Student: The target is dTDP-4-dehydrorhamnose 3,5-epimerase from Pseudomarimonas arenosa: MAPLPRGVQLQSLGSVSDSADSIALGRSRFEFAQFNLVCSRPGTLRGMHVHACREDSFTVLSGALLIALADVRDGPGFERVSLFELAASTPQTLIIPAGVLHGFYSPGPSKVLYGLSKEWDPRDELGCIWNDPSLSIPWPCAAPTLSVRDAALGSYEQLVGEWRCRIAELTEDAP

The starting minibinder is: MDTTIIRIELGGKPVVLFFTENDDDRPSPDKVVDPDGGRPDENDFDLVEAEYDEDGDLQIRRKR

Predicted structure:
């Protein structure tokens, strides 16, 4: 397994506080502005997504996911993909910083608590198609179920260009 | 009937969400509690905004 991209954290959750049905997220390095409860049917793939202005967390509440991460911040020639499983049976929270491209595949039914450090913003939803050849992510499926939006994402090369423009815009707006 | 209890910090303050039904493709909270409030076991849906998006995912934010 390739090393995790810079700033990614994988935090083991402690014992559930009062019962087996109780989930308490540990401390995070950022305040959560929003949570999404994401339920996936078997064969669903979500991604690949990256954000310039927020961090995300993933906590698997039921089932298991195959997670893929790639660092967009490293630029051309450094496209390394980290691929690993997150499962409710080993409860963990994955913290994903800005600039880390992420996606997940749900081989069975799953529920994920997805934390966002800023409220969802369509202007900060960058991404690329799940099966881009330059990433060559070894997904265990040939025909996953995708949202309309994810099925319409462009190439990784286009994403890198969009990322550079987005970062330049953010740098120009800062004093 | 099983109840999932999610204890999270949202907007810097704690909130407890109760979900009933393990097999529901479209979960919604049955109860929302302010654990630090004056009546900490009473339901208060006004603590949060909860909406489904186009993908059927439930988005949860603290009400301002």
């Amino acid at each position: 397994m390739a090393p995790l991209p810079r700033g990614v954290q994988l935090q083991s959750l402690g014992s559930v506080s009062d019962s087996a049905d109780s989930i308490a997220l540990g401390r995070s390095r950022f305040e959560f502005a929003q949570f999404n409860l994401v339920c996936s049917r078997p064969g669903t793939l979500r991604g690949m997504h990256v954000h310039a202005c927020r961090e995300d967390s993933f906590t698997v509440l039921s089932g298991a996911l195959l997670i893929a991460l790639a660092d967009v911040r490293d630029g051309p020639g450094f496209e390394r993909v980290s691929l690993f499983e997150l499962a409710a049976s080993t409860p963990q929270t994955l913290i994903i910083p800005a600039g880390v491209l992420h996606g997940f595949y749900s081989p069975g039914p799953s529920k994920v608590l997805y934390g966002l450090s800023k409220e969802w913003d369509p202007r900060d939803e960058l991404g690329c198609i799940w099966n881009d050849p330059s990433l060559s992510i070894p997904w265990p499926c040939a025909a996953p179920t995708l949202s309309v939006r994810d099925a319409a994402l462009g190439s990784y090369e286009q994403l890198v260009g969009e990322w550079r423009c987005r970062i330049a815009e953010l740098t120009e707006d800062a004093p | 009937m099983d109840t999932t209890i999610i204890r999270i910090e949202l907007g810097g303050k704690p909130v407890v969400l109760f979900f009933t039904e393990n097999d529901d493709d479209r979960p919604s909270p049955d109860k929302v509690v302010d654990p630090d409030g004056g009546r900490p076991d009473e339901n208060d849906f006004d603590l949060v905004e909860a909406e489904y998006d186009e993908d059927g995912d439930l988005q949860i934010r603290r009400k301002r």

Tutor: Every structure and outcome here is a computed prediction, untested by experiment.

Student: What does F19→I/D55→N/R61→D do in the first round?

Tutor: It gives a much poorer predicted binder, with no reliable pose. In the parent, F19 rests against the target's L37, and R61 against its Q34 and E119. An aspartate near E119 may be repelled, though the other substitutions could share the blame.

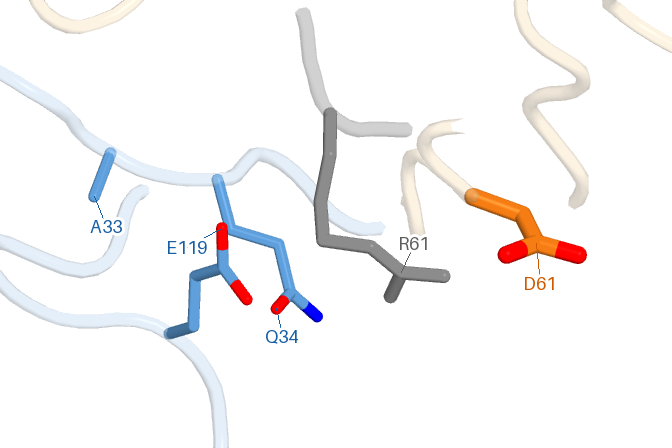
R61→D laid onto the parent's pose near target A33, Q34 and E119, with the old side chain gray, the new one orange and target residues blue. These views use one predicted model apiece and draw its polar contacts as dashes; only those that persist from model to model count as bonds in the text.

Student: And L58→Y/I60→D?

Tutor: Again the predicted binder is much poorer, and its placement uncertain. The parent's L58 and I60, in the fifth strand, form backbone hydrogen bonds with target L37 and F35. I60 also packs against F35, where a charged aspartate would plausibly be costly.

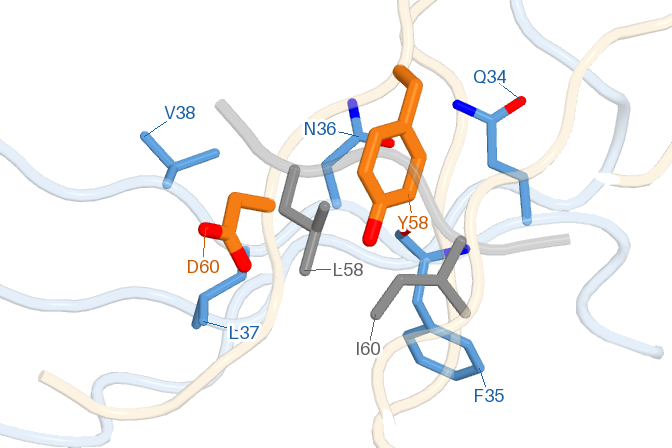
L58→Y/I60→D laid onto the parent's pose beside target Q34 through V38.

Student: What about I8→F/L10→V/N22→R?

Tutor: That is a poorer predicted binder. In the first strand, F8 keeps isoleucine's contacts with target L25 and F35 and adds L113. The shorter V10 keeps F35 but loses F32 and Q34, which may outweigh that gain. R22 only grazes target K111.

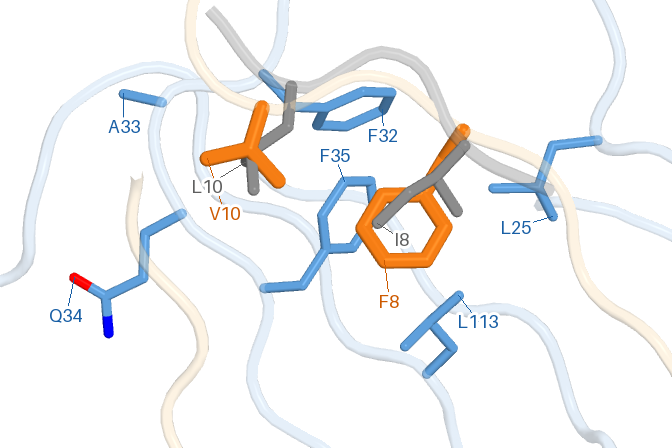
I8→F/L10→V with target L25, F32 through F35, and L113.

Student: How does I5→L/I8→W/R61→E fare?

Tutor: It is a far poorer predicted binder, without a dependable pose. Tryptophan may crowd the space I8 fills against target L25 and F35, and E61 brings an acid toward target E119. Leucine might also suit the strand less than I5, which pairs with target I23.

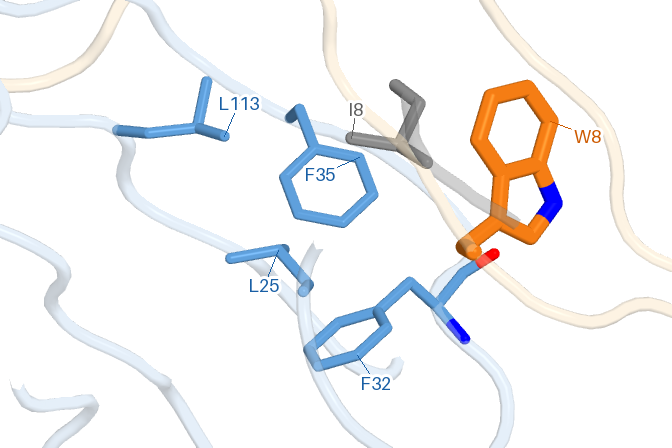
I8→W laid onto the parent's pose among target L25, F32, F35 and L113.

Student: Next is D2→K/R7→E/D36→E.

Tutor: This yields a much better predicted binder and becomes the parent. Where D2 had no lasting contact, K2 forms a salt bridge with target D18, hydrogen-bonds to the S19 backbone and packs against S22 and I23. E7 forms a salt bridge with target R27, replacing arginine's backbone bonds to I23 and L25, while the binder's T3 now pairs with D21 and I23. Both charge reversals seem to complement the target, and the strand pairing shifts with them. Position 36 stays clear of the interface.

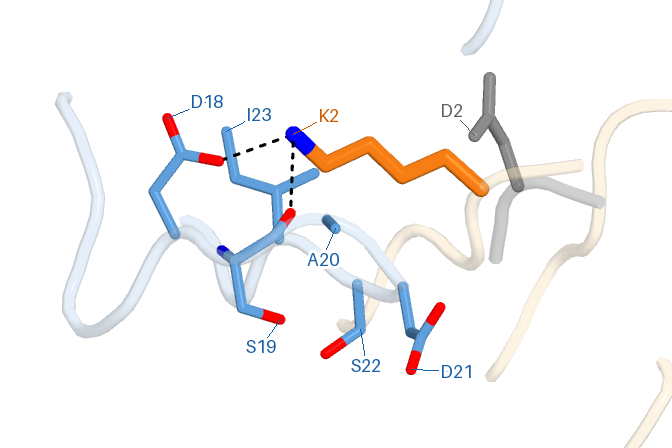
D2→K beside target D18 through I23, with the old binder laid onto the new pose.

Student: What comes of E9→V/Q59→K?

Tutor: It is a comparable predicted binder, so the parent stays. V9 removes a negative charge near target E31 and keeps the backbone bond to F32. K59 still touches target Q34 and N36 but loses glutamine's hydrogen bond to Q34. A gain and a loss may cancel.

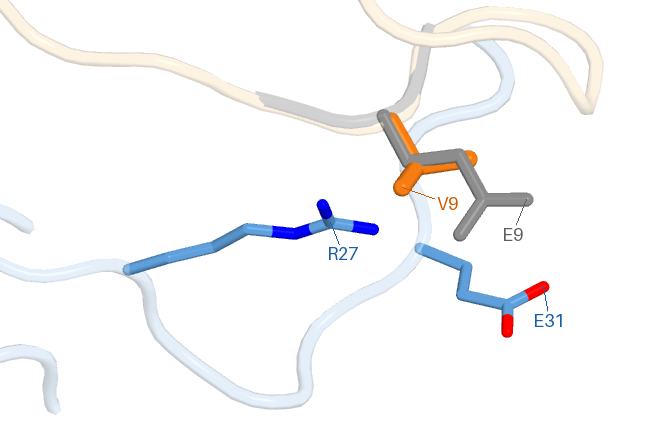
E9→V near target R27 and E31.

Student: And E9→T/P27→Q?

Tutor: The result is a better predicted binder, and both substitutions carry forward. Threonine also removes the like charge beside target E31, and it adds a hydrogen bond to R27, which may explain the gain. Q27 gives up proline's packing on target L37 and C39, only brushing L37. Nearby, the binder's D24 and D25 gain salt bridges to target K111 and R41, so the loop could contribute too.

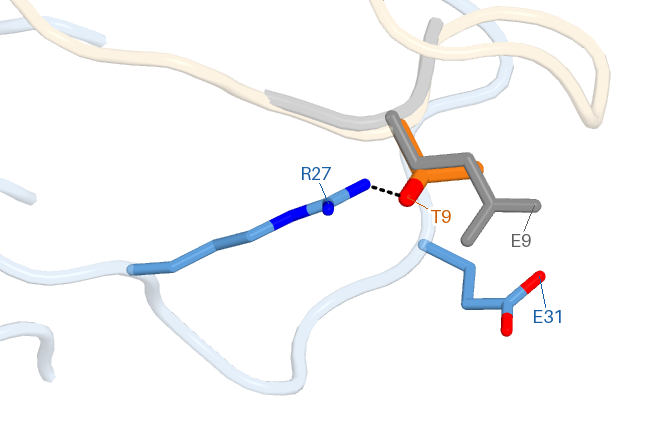
E9→T with target R27 and E31.

Student: Where does I5→W/P14→L/D24→Q lead?

Tutor: To a much poorer predicted binder with no trustworthy pose. The parent's I5 pairs with the backbone of target I23 and L25 and packs against A24, where tryptophan may be too bulky. Neutral Q24 cannot keep the salt bridge to target K111. P14 had only skimmed target R27.

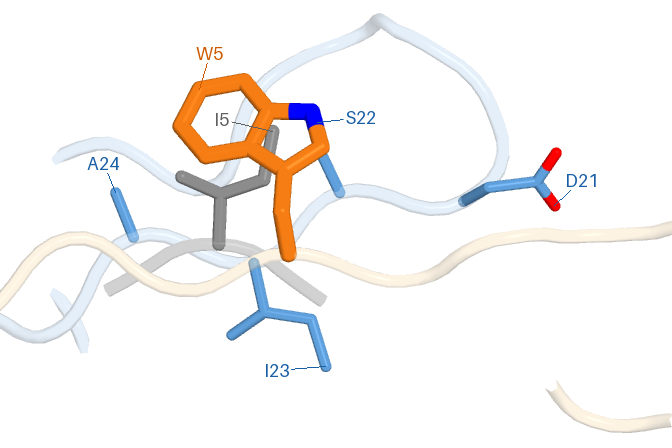
I5→W near target D21 through A24.

Student: What happens with T9→V/P29→V?

Tutor: The predicted binder is far poorer. Valine has threonine's shape without its hydroxyl, so the hydrogen bond to target R27 disappears. V29 still packs on target F35, but the binder's D24 lets go of K111 and its E54 leaves W120. Since valine at 9 was tolerated earlier, replacing the rigid proline may add to the damage.

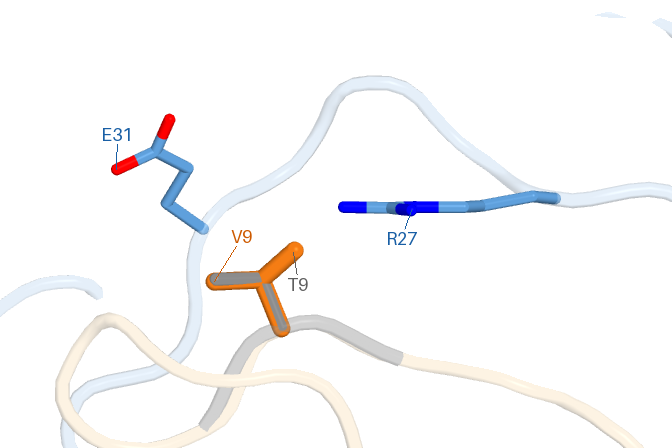
T9→V beside target R27 and E31.

Student: How about V16→R/L47→V/I60→V?

Tutor: As a predicted binder it is about level with the parent, which stays. Positions 16 and 47 have no persistent target contact before or after. V60 preserves both the backbone bond and the packing with target F35, suggesting a smaller hydrophobic side chain suffices.

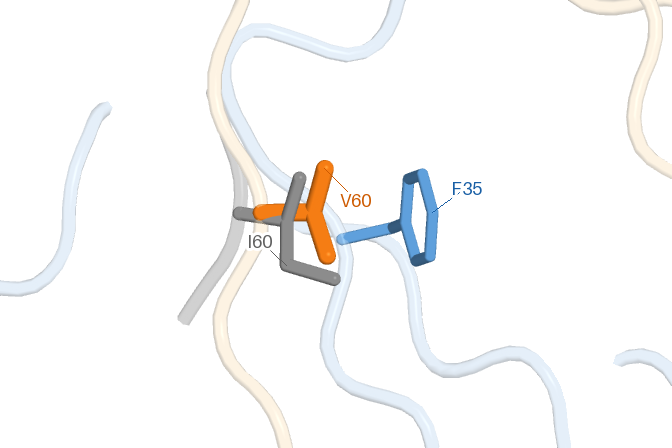
I60→V against target F35.

Student: What does N22→D/D25→W/S28→I change?

Tutor: It makes an equivalent predicted binder and is not kept. D22 turns a hydrogen bond with target K111 into a salt bridge. W25 trades the salt bridge with target R41 for packing across C39, S40, R41 and P109, while position 28 still just brushes L37. This loop seems to accept different chemistries.

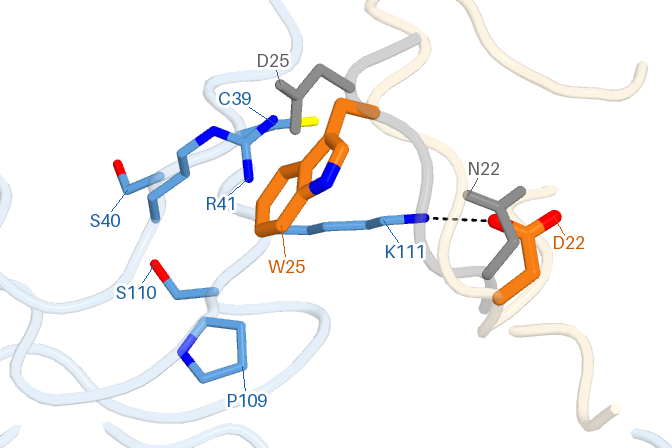
D25→W/N22→D with target C39 through R41 and P109 through K111.

Student: And K2→D/T9→V?

Tutor: These give a poorer predicted binder. D2 loses lysine's bonds to target D18 and S19 and only grazes A20 and D21, as one might expect of an acid near other acids. V9 again lacks the hydrogen bond to target R27. Either loss could matter.

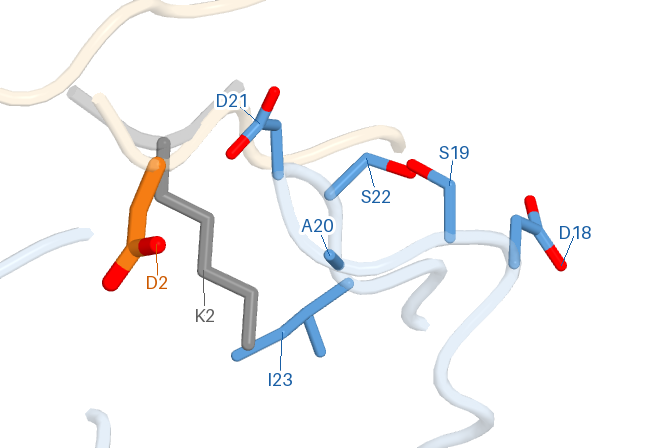
K2→D beside target D18 through I23.

Student: Then comes L10→F/P14→Y/R61→K.

Tutor: That is a much poorer predicted binder, and the pose moves. F10 keeps target F32 and F35 but swaps Q34 for A33, and Y14 now leans on R27. K61 loses arginine's hydrogen bond and packing with Q34, and the binder's N22 and D24 release K111. The larger rings may displace the binder, though lysine could contribute.

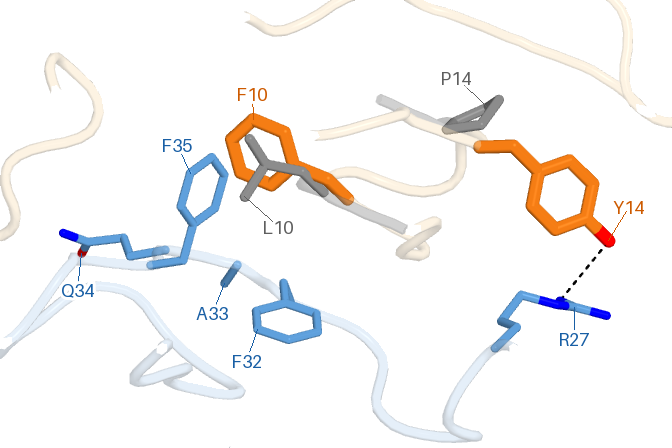
L10→F/P14→Y with target R27 and F32 through F35.

Student: What of E7→A/L58→I/R61→K?

Tutor: No pose is well supported, and the predicted binder is far poorer. Alanine cannot make E7's salt bridge with target R27, and lysine may again fail to hold Q34. L58 only lightly touched target F35 and N36, so its contacts say little about isoleucine's effect.

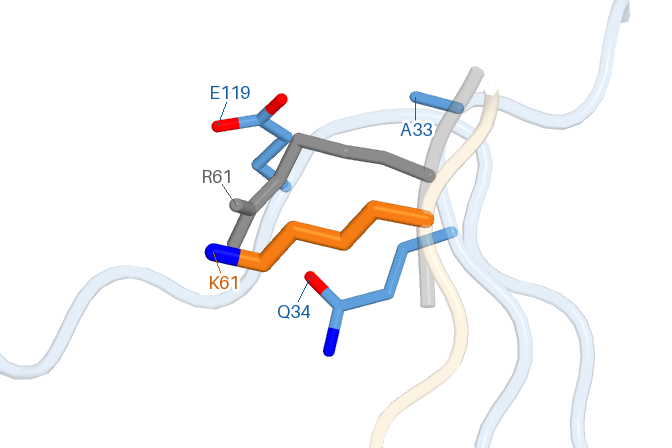
R61→K near target A33, Q34 and E119.

Student: How does D55→E/R61→S turn out?

Tutor: It is a similar predicted binder, leaving the parent in place. E55 keeps the salt bridge to target R149. S61 still touches target Q34 without hydrogen-bonding to it, and the binder's Q59 moves its hydrogen bond from Q34 to N36. Arginine at 61 therefore seems dispensable, and losing its bond is unlikely to explain the lysine variants by itself.

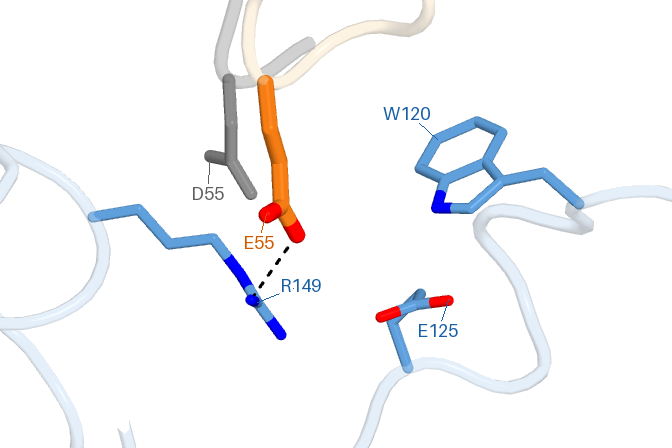
D55→E with target W120, E125 and R149.

Student: And E7→K/E54→D?

Tutor: The pair makes a poorer predicted binder. K7 still lies against target R27 and gains a backbone bond to S28, but the salt bridge gives way to neighboring positive charges. That is the likelier cause, since D54 keeps its packing on target W120.

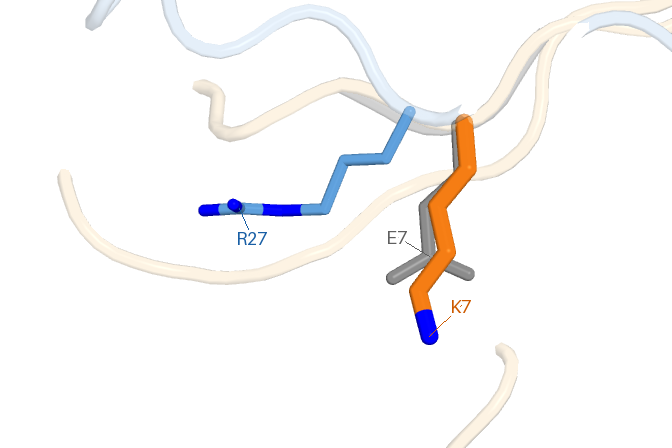
E7→K beside target R27.

Student: What does M1→F/T3→Q/S28→Y do?

Tutor: It leaves an evenly matched predicted binder, and the parent stays. Q3 keeps the bonds to target D21 and I23, probably because they use only backbone atoms. F1 and Y28, like their predecessors, merely brush target D21 and L37, respectively.

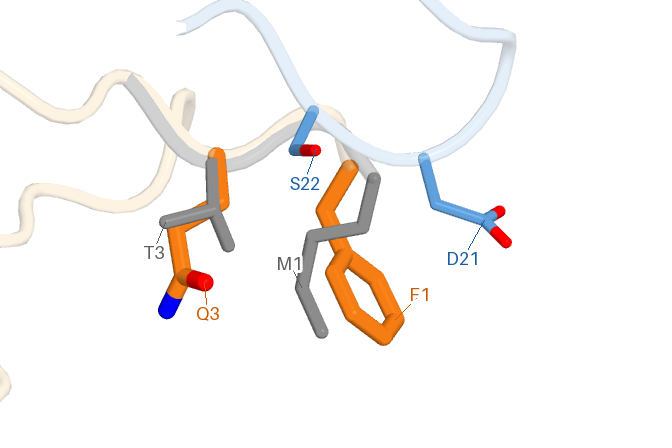
T3→Q/M1→F near target D21 and S22.

Student: Which design is best overall?

Tutor: The one carrying D2→K/R7→E/D36→E and E9→T/P27→Q, a much better predicted binder than the start, with a confidently modelled interface: MKTTIIEITLGGKPVVLFFTENDDDRQSPDKVVDPEGGRPDENDFDLVEAEYDEDGDLQIRRKR

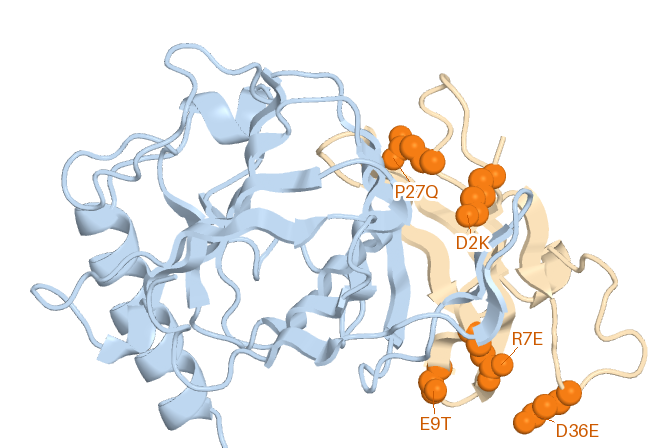
The final complex, with the target pale blue, the binder pale orange and side chains that differ from the start as orange spheres.

Student: What does this target want from a binder?

Tutor: The predictions favor backbone pairing, with binder positions 3 and 5 along target D21 to L25, positions 9 and 11 at F32, and position 60 at F35. They favor moderate hydrophobic side chains around target F32 and F35: isoleucine at 8, leucine at 10, and isoleucine or valine at 60.

Around that packing, they favor lysine at 2 for target D18, glutamate at 7 for R27, and threonine at 9, which bonds to R27 without repelling E31. Acids at binder positions 24, 55 and 57 meet target K111, R149 and R46. Positions 1, 3, 25 and 28 appear to tolerate other side chains, and 61 accepts arginine or serine.

They disfavor an acid at 2 or 60, an acid or lysine at 61, losing the acid at 7, and large aromatics at 5, 8 or 10. Because substitutions always came in groups, each of these preferences remains an inference.